# Reading an antibody interface with a DUF3846 protein

A phenylalanine on a helix is the landmark of this site, with two acidic residues and an arginine close by in the sequence. The target is a DUF3846 domain-containing protein from Bacillales, and the binder is an antibody Fv. All structures and effects here are model predictions, untested by experiment.

Target: MNVYAINFNTKTFKIEADVHEIEYNNLDEQYEKLVELLNAEGLDVIDYNDDIAILVDDRGFEKKNNPVFEVKTEDNISCQLAGKLLFVRNIYNEESTDFGSITPQDVFHLKNNLLIALTGVLENTL

Starting Fv: VH: QVQLVQSGAEVKKPGSSVKVSCKASGGTFSNLTISWVRQAPGQGLEWMGRIIIRVGTANYAQKFQGRVTITADESTSTAYMELSSLRSEDTAVYYCASPFRDEGSSYNILDIWGQGTMVTVSS VL: DIQMTQSPSSLSASVGDRVTITCRASQGIYKQLAWYQQKPGKAPKLLIYDASKLQTGVPSRFSGSGSGTDFTFTISSLQPEDIATYYCQQHLNGLRTFGGGTKVEIK

Modelled complex:
């Protein structure tokens, strides 16, 4: 699956975005690959809209040198998120929703519409 | 080991507000995330929201958005939950809870719980 | 919000019986499911996290299994002290949605 990632590069002082490809054989392995891509032990999920979810380290606020982003959902809800952000597609099945590949159309939408700002870097570096 | 101790029971009138306290001990308060969960008599558990103390950011369940405010005071190691515009259906036991801190476990798990605070809303 | 459907809402069993409780999520939550025990007048107690991992100090008669949307909690041999209400809770996201609970009683 393809994942759109946003992070903060502390050497260049720039927000960086790219697309990663991950491979998995089952949904449990998908979770492990997503958590690994976040450099995390677990993840949290925030819906940007019905179709796009944001994945983030659920321990992100505990970790030194993590960026803190303020992100606005399409419904204009502001939230603060710590660490690397992964954008994935919500795939609606009959009785469940799973995560799937971010599409080129999704990436284009995010590049033009996502409201995101770096609000800080977590304290133990300041 | 982190421990959570809550304020005492309260009786409130409809339309008023309640502010429940949750004092933490046995750990570094600024590293905690404190969640609030309520339980109406004979009913199940209902998650209300949380505060991430290190940055002072709170997130709320949609049902309580606009009525609940969760705050923290680092100088007293105390978190607060304030619920406004009280109705009779807000009668419940209110719990604070915090995730387990073991390496490799999720922070979305609630394994440290306060004793609960009964809030009764009656006319 | 991730909806958690828990069943049955109550059950009665004899001491020594195998008790099984199920929980279904409205979307895939991988193994991000916890089980809690609550006795009357007490705060909930965490028993199981990550679908199948026992919290420290929890007796081995308690077990959990499942992944994705369907999860099972089992008491292999019901004891008198296991009379409680049991709740599942998804821990995939920060909303921490609970199931409706299952009240377990002794016949």
């Amino acid at each position: 699956m393809n994942v759109y990632a946003i992070n903060f590069n502390t050497k260049t002082f720039k927000i960086e975005a790219d697309v990663h490809e991950i491979e998995y054989n089952n949904l449990d392995e998908q979770y492990e690959k997503l958590v690994e891509l976040l450099n995390a032990e677990g993840l949290d999920v925030i819906d940007y809209n019905d179709d796009i979810a944001i994945l983030v380290d659920d321990r992100g606020f505990e970790k030194k040198n993590n960026p803190v982003f303020e992100v606005k959902t399409e419904d204009n809800i502001s939230c603060q998120l710590a660490g690397k952000l992964l954008f994935v597609r919500n795939i609606y099945n009959e009785e469940s929703t799973d995560f799937g590949s971010i599409t080129p159309q999704d990436v284009f939408h995010l590049k033009n519409n996502l409201l995101i700002a770096l609000t800080g870097v977590l304290e133990n570096t300041l | 080991q982190v421990q959570l101790v809550q304020s005492g029971a309260e009786v409130k009138k409809p339309g008023s507000s309640v502010k429940v306290s949750c004092k933490a001990s046995g750990g570094t308060f600024s590293n905690l995330t404190i969640s609030w969960v309520r339980q109406a008599p004979g009913q199940g558990l209902e998650w209300m929201g949380r505060i991430i103390i290190r940055v002072g950011t709170a997130n709320y369940a949609q049902k309580f958005q606009g009525r609940v405010t969760i705050t923290a005071d680092e100088s007293t190691s105390t978190a607060y939950m304030e619920l406004s515009s009280l109705r009779s259906e807000d009668t419940a036991v209110y719990y604070c809870a915090s995730p387990f801190r073991d390496e490799g476990s999720s922070y979305n798990i609630l394994d440290i719980w306060g004793q609960g605070t009964m809030v009764t809303v009656s006319s | 919000d991730i909806q958690m459907t828990q069943s049955p809402s109550s059950l009665s069993a004899s001491v020594g019986d195998r008790v099984t409780i199920t929980c279904r999520a409205s979307q895939g939550i991988y193994k991000q499911l916890a089980w809690y025990q609550q006795k009357p007048g007490k705060a909930p107690k965490l028993l199981i996290y990550d679908a199948s991992k026992l919290q420290t100090g929890v007796p081995s008669r308690f077990s959990g299994s499942g992944s994705g949307t369907d999860f099972t909690f089992t008491i292999s041999s019901l004891q008198p002290e296991d009379i409680a209400t049991y709740y599942c809770q998804q821990h995939l996201n920060g909303l921490r949605t609970f199931g409706g609970g299952t009240k377990v009683e002794i016949k």

Numbering runs sequentially along each chain. Binder residues are marked heavy or light, and all others are the target's.

Initially, heavy CDR2 covers Phe61 and heavy CDR3 meets Asp58, Arg59 and Glu62. Light CDR1 lies against Tyr31, while light CDR3 contacts the strand carrying Asp44 and Val45.

## Phe61 and its charged neighbors

The first variant changes heavy arginine 54 to leucine, replacing a CDR2 residue that hydrogen-bonds to the Phe61 backbone. The prediction is that this is probably a worse binder. No reliable pose emerges, so blaming the lost bond in this background is only a guess.

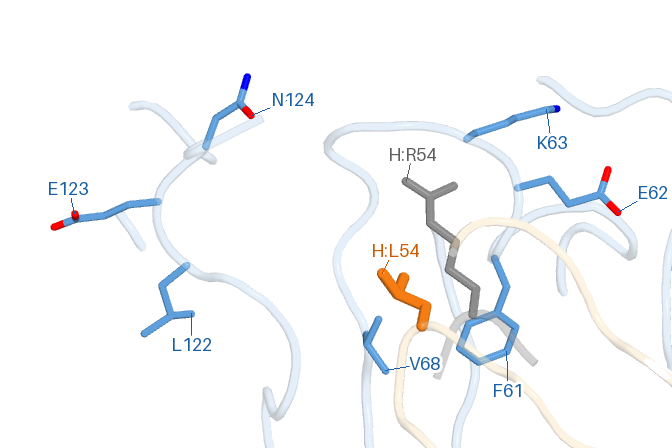
Heavy arginine 54 to leucine near Phe61 and Glu62, with the old side chain gray, the new one orange and target residues blue. These views use one predicted model apiece and draw its polar contacts as dashes; the description keeps to bonds found in a majority of the models.

Next is heavy tyrosine 107 to asparagine, in CDR3. The tyrosine rests against Asp58, Arg59 and Glu62, hydrogen-bonding to Glu62 and, through its backbone, to Asp58. Taken alone, this variant is predicted to bind less tightly than the working design, which is still the starting Fv. Its placement is uncertain, but asparagine may be too short to span that patch.

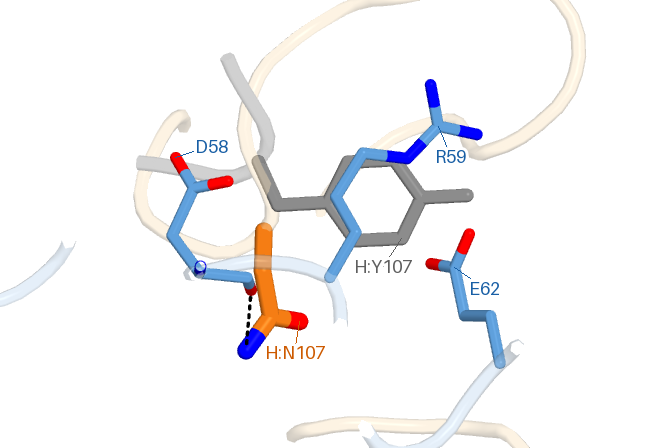
Heavy tyrosine 107 to asparagine beside Asp58, Arg59 and Glu62.

Four swaps come together: heavy aspartate 102 to proline, heavy tyrosine 107 to glutamine, light tyrosine 30 to glycine and light leucine 92 to phenylalanine. The backbone of heavy Asp102 bonds to Arg59, in the patch heavy Tyr107 covers. Light Tyr30 nestles against Leu27, Tyr31 and Phe99 and bonds to Gln30, while light Leu92 touches Val45. The modelled grip is looser than before. There is no dependable pose, and although losing two well-packed rings looks costly, no single swap can be blamed.

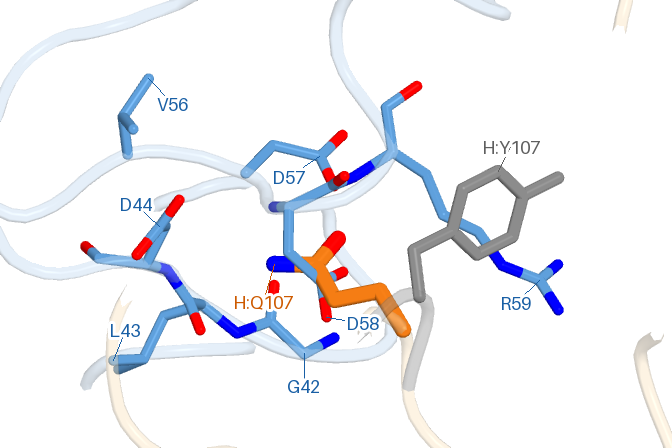
Heavy tyrosine 107 to glutamine, overlaid on the earlier pose near Asp44, Asp58 and Arg59.

Another variant combines heavy arginine 54 to tyrosine, heavy aspartate 102 to phenylalanine, heavy serine 105 to tyrosine and heavy serine 106 to asparagine. The first two original residues bond to Phe61 and Arg59 respectively, heavy Ser105 grazes Arg59, and heavy Ser106 bonds to Asp58. The computed effect on binding is unfavorable. Three new rings may be hard to accommodate, though no trustworthy structure shows it.

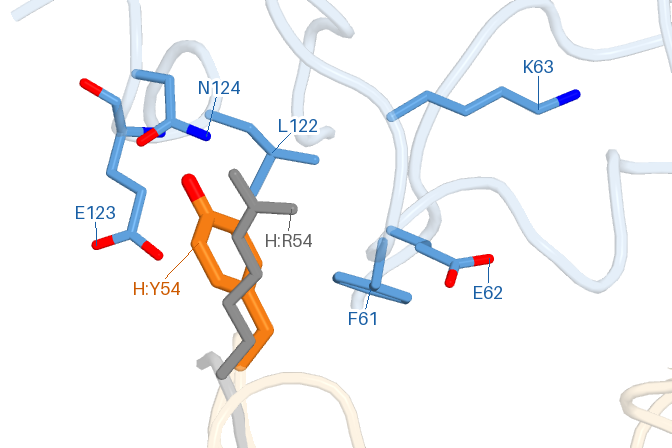
Heavy arginine 54 to tyrosine, overlaid on the earlier pose near Phe61 and Leu122.

## The Gln80 strand and the surrounding polar contacts

Changing heavy threonine 57 to tyrosine replaces a CDR2 residue that hydrogen-bonds to Gln80. Benchmarked against the working design, this variant ranks higher for predicted binding and is carried forward. The ring lies against both Cys79 and Gln80, and that broader coverage of the strand probably outweighs the lost bond.

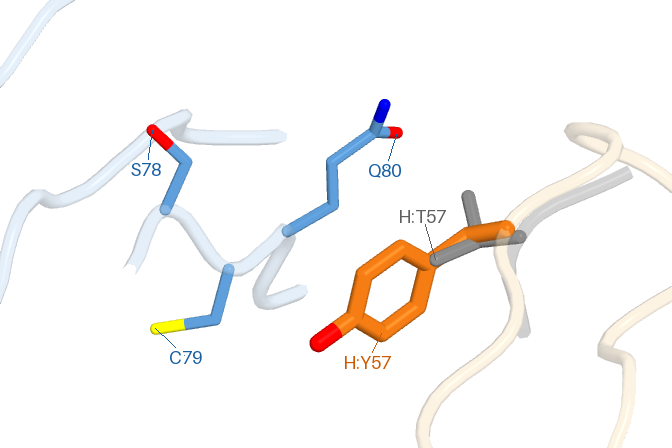
Heavy threonine 57 to tyrosine beside Ser78, Cys79 and Gln80.

On that background come heavy threonine 28 to aspartate, heavy arginine 50 to lysine, heavy glutamate 103 to aspartate and light lysine 31 to arginine. Heavy Thr28 has no lasting contact and heavy Glu103 only brushes Arg59. Salt bridges join heavy Arg50 to Asp44 and light Lys31 to Asp28. By prediction, this is probably a far worse binder. The pose is unresolved and the cause unclear, though swaps that preserve charge can still spoil a salt bridge's reach and geometry.

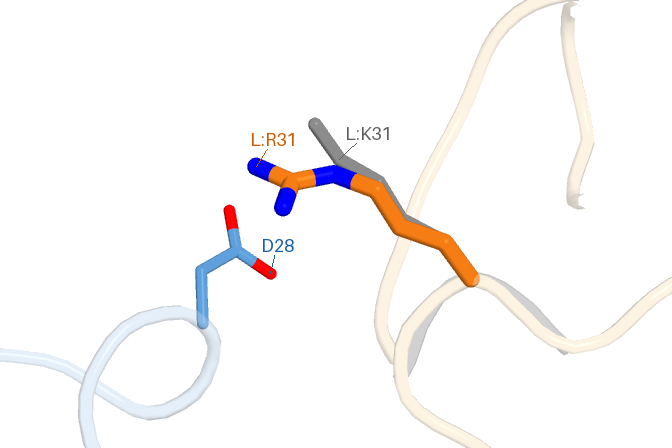
Light lysine 31 to arginine, overlaid on the earlier pose beside Asp28.

The swap of heavy glycine 104 to tyrosine alters a CDR3 position that just grazes Arg59. On its own, it is expected to bind less tightly than the working design. The tyrosine finds no steady partner and the Fv adopts a different pose, so perhaps the ring fits the original arrangement poorly.

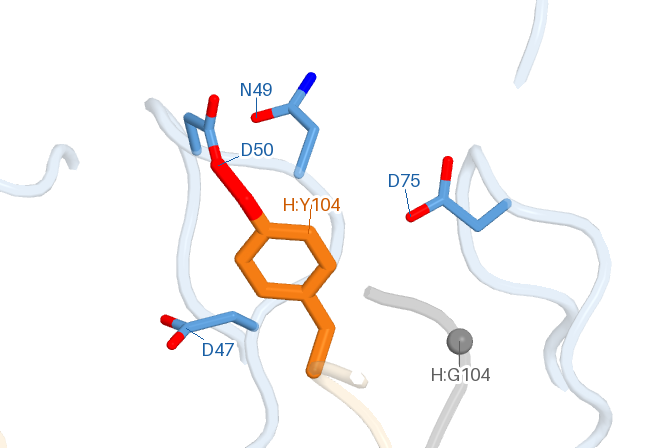
Heavy glycine 104 to tyrosine, with the old binder overlaid on the new pose and Asp47, Asn49, Asp50 and Asp75 drawn.

Changing heavy tyrosine 57 to serine replaces the ring lying on Cys79 and Gln80. The predicted grip loosens. The pose shifts, leaving serine in faint contact with Tyr31, while heavy Arg54 loses a bond to the Glu123 backbone and heavy Tyr107 loses its packing against Glu62. The ring at heavy position 57 may help hold the Fv in register.

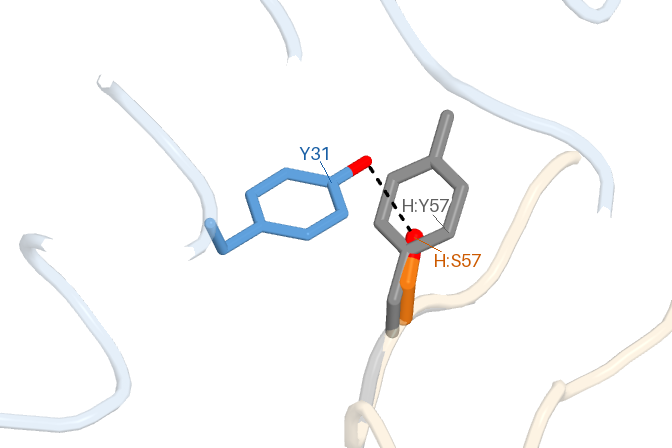
Heavy tyrosine 57 to serine near Tyr31, with the old binder overlaid on the new pose.

## Around Asp58 and Glu62

In CDR1, light glutamine 32 to arginine changes a residue that leans on Tyr31 and hydrogen-bonds to it. The computed effect is favorable, and the swap is kept. Arginine preserves both interactions and adds a salt bridge to Asp58, so its length and charge likely explain the gain. Elsewhere, light Leu92 gains a backbone bond with Val45 and heavy Tyr107 loses its backbone bond to Asp58.

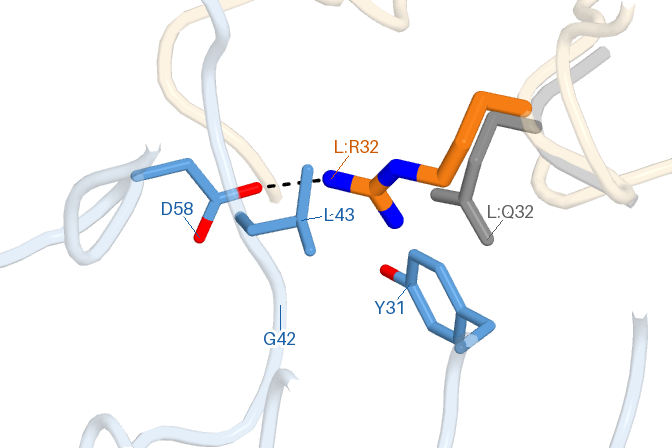
Light glutamine 32 to arginine beside Tyr31 and Asp58.

The next variant combines heavy threonine 33 to tyrosine, heavy arginine 54 to leucine, heavy tyrosine 107 to arginine and light asparagine 93 to serine. Heavy Thr33 has no stable contact, and heavy Arg54 bonds to the Phe61 backbone while touching Leu122 and Thr125. Heavy Tyr107 by now only skims Asp58, and light Asn93 rests on Val45. Against the working design, the combination ranks higher for predicted binding, and all four swaps stay.

Heavy Tyr33 hydrogen-bonds to Glu62, and heavy Leu54 makes a hydrophobic contact with Phe61. Heavy Arg107 stretches over Asp58, Arg59 and Glu62, forming a salt bridge to Glu62 despite the like charge of Arg59. Light Ser93 bonds to the Val45 backbone, and new backbone bonds pair light Ser26 with Thr97 and light Gly94 with Val45. Engaging Glu62 plausibly helps, but the credit cannot be divided. Heavy Leu54, unfavorable alone earlier, may suit this context or simply be compensated for.

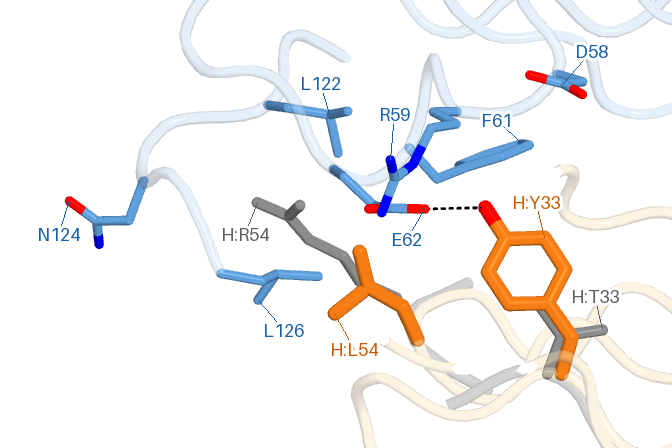
Heavy arginine 54 to leucine and heavy threonine 33 to tyrosine around Phe61 and Glu62.

Changing heavy serine 106 to threonine adds a methyl group to a residue that hydrogen-bonds to Asp58. The model marks this as probably a worse binder. Threonine holds no steady contact, heavy Leu54 leaves Phe61 and light Ser93 loses its Val45 bond, although light Arg96 gains a salt bridge to Asp44. A branched side chain may fit this part of the loop poorly.

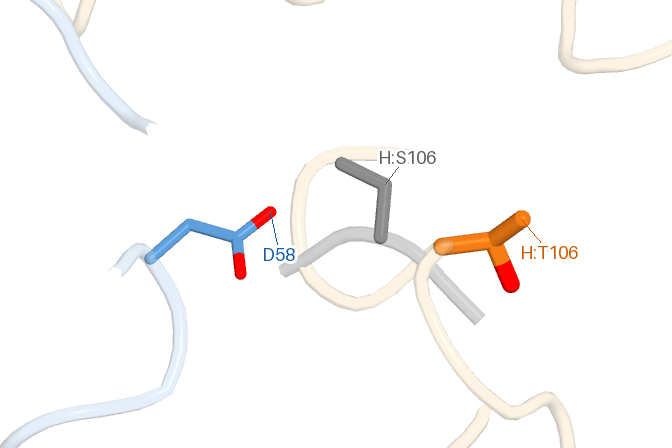
Heavy serine 106 to threonine beside Asp58.

## The Gln80 and Val45 strands

The swap of heavy tyrosine 57 to serine returns in the updated working design, where the ring still covers Cys79 and Gln80. Taken alone, it is predicted to bind less tightly. Serine touches Gln80 and bonds to its backbone but misses Cys79, again suggesting that coverage is worth more here than one hydrogen bond.

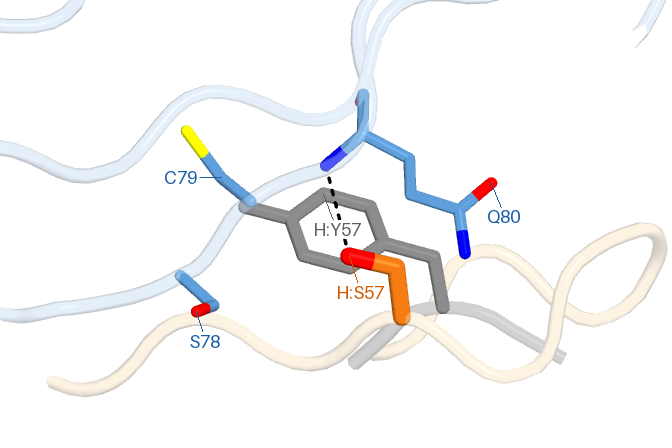
Heavy tyrosine 57 to serine beside Ser78, Cys79 and Gln80.

Now heavy tyrosine 57 to serine is joined by heavy glycine 104 to arginine, heavy serine 106 to glycine and light glycine 94 to isoleucine. Beforehand, heavy Tyr57 covers Cys79 and Gln80, heavy Gly104 brushes Arg59, heavy Ser106 bonds to Asp58, and light Gly94 makes backbone bonds to Asp44 and Val45. The predicted grip is tighter than before, and this becomes the working design.

Light Ile94 keeps the Val45 backbone bond and lays its side chain across Asp44, Val45 and Ile46. Heavy Ser57 touches Gln80, heavy Arg104 has no consistent partner, and heavy Gly106 skims Arg59 and Glu62. Light Arg96 takes over the Asp44 salt bridge from heavy Arg50, and heavy Asn59 bonds to the Ser78 backbone. Heavy Leu54 loses its Phe61 contact and light Ser93 its Val45 bond. The isoleucine's packing is a tempting explanation, though this variant does not isolate it.

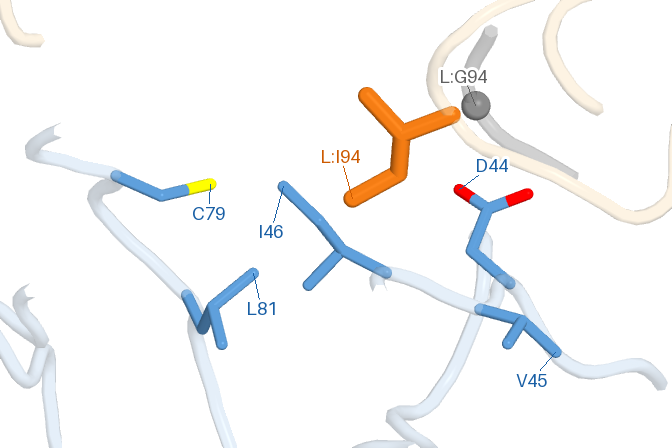
Light glycine 94 to isoleucine near Asp44, Val45, Ile46 and Leu81.

Changing light isoleucine 94 to alanine shortens the side chain lying across Asp44, Val45 and Ile46. The computed effect is strongly unfavorable. Alanine still touches Ile46 and makes backbone bonds to Asp44 and Val45, but no longer packs against those two. Heavy Asn59 loses its Ser78 bond and heavy Arg107 its Arg59 packing, while heavy Arg104 and heavy Ser105 gain backbone bonds to Arg59. Since the strand pairing survives, the missing hydrophobic bulk is the likely cause.

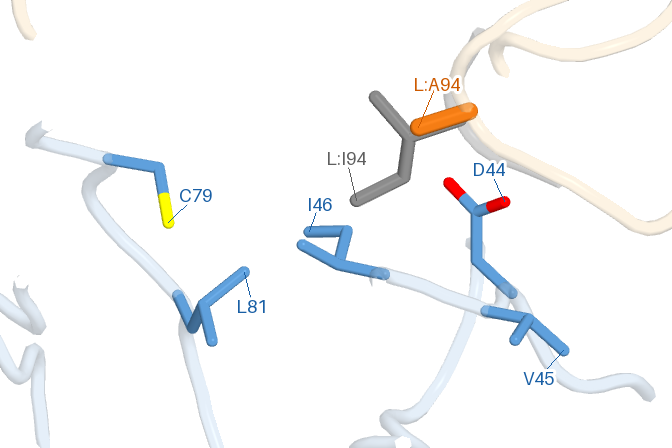
Light isoleucine 94 to alanine near Asp44, Val45 and Ile46.

A further variant combines heavy asparagine 31 to serine, heavy glycine 106 to serine, light histidine 91 to tyrosine and light isoleucine 94 to alanine. Light Ile94 covers the Val45 strand, while the other contacts are faint: heavy Asn31 with Thr125 and Leu126, heavy Gly106 with Arg59 and Glu62, and light His91 with Asp44. Compared with the working design, it ranks lower for predicted binding.

Heavy Ser31 has no steady contact, heavy Ser106 regains the Asp58 bond, and light Tyr91 grazes Leu43. Light Ala94 keeps the Val45 backbone bond and Ile46 contact. Heavy Arg50 recovers Asp44, heavy Leu54 recovers Phe61 and light Leu92 reaches Phe99, but heavy Asn59 loses Ser78. These gains apparently cannot replace the isoleucine.

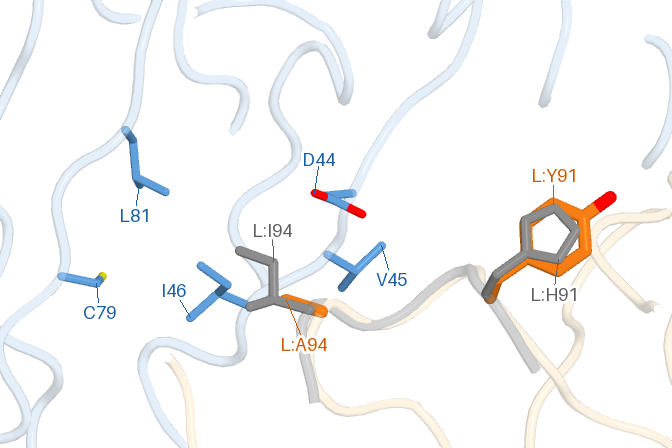
Light isoleucine 94 to alanine and light histidine 91 to tyrosine, with Asp44, Val45 and Ile46.

## The whole interface

The best design overall is the variant that introduces light Ile94, and its predicted binding ranks far above the start. It carries heavy Tyr33, Leu54, Ser57, Arg104, Gly106 and Arg107, together with light Arg32, Ser93 and Ile94. Its interface is modelled with confidence.

Final Fv: VH: QVQLVQSGAEVKKPGSSVKVSCKASGGTFSNLYISWVRQAPGQGLEWMGRIIILVGSANYAQKFQGRVTITADESTSTAYMELSSLRSEDTAVYYCASPFRDERSGRNILDIWGQGTMVTVSS VL: DIQMTQSPSSLSASVGDRVTITCRASQGIYKRLAWYQQKPGKAPKLLIYDASKLQTGVPSRFSGSGSGTDFTFTISSLQPEDIATYYCQQHLSILRTFGGGTKVEIK

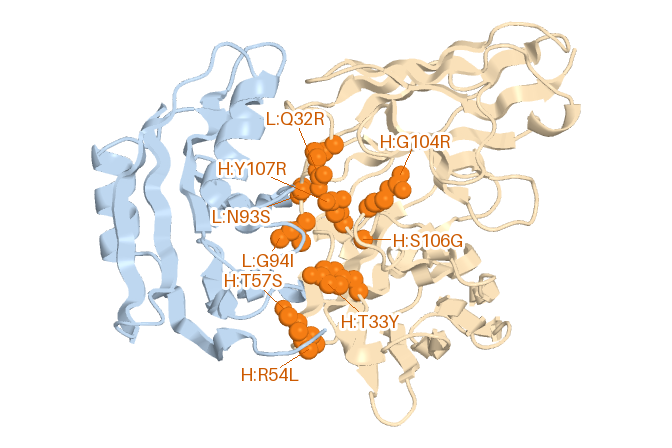
The final complex, with the target pale blue, the binder pale orange and side chains that differ from the start as orange spheres.

The predictions most clearly favor a bulky hydrophobic residue such as isoleucine at light position 94, with its backbone paired to Val45, and arginine at light position 32 to reach both Tyr31 and Asp58. Around these, the best design keeps light Tyr30 against Leu27, Tyr31 and Phe99, hydrophobic heavy Ile52 and Val55 on Phe61, and a positive partner for Asp44, although none of those is tested singly.

In single swaps, heavy position 57 prefers tyrosine, even though the best design carries serine. Heavy position 107 appears to want a large side chain, tyrosine or arginine, over the charged patch. The predictions argue against trimming light Ile94, placing threonine at heavy position 106 or tyrosine at heavy position 104, and assuming that a swap is harmless because it preserves charge.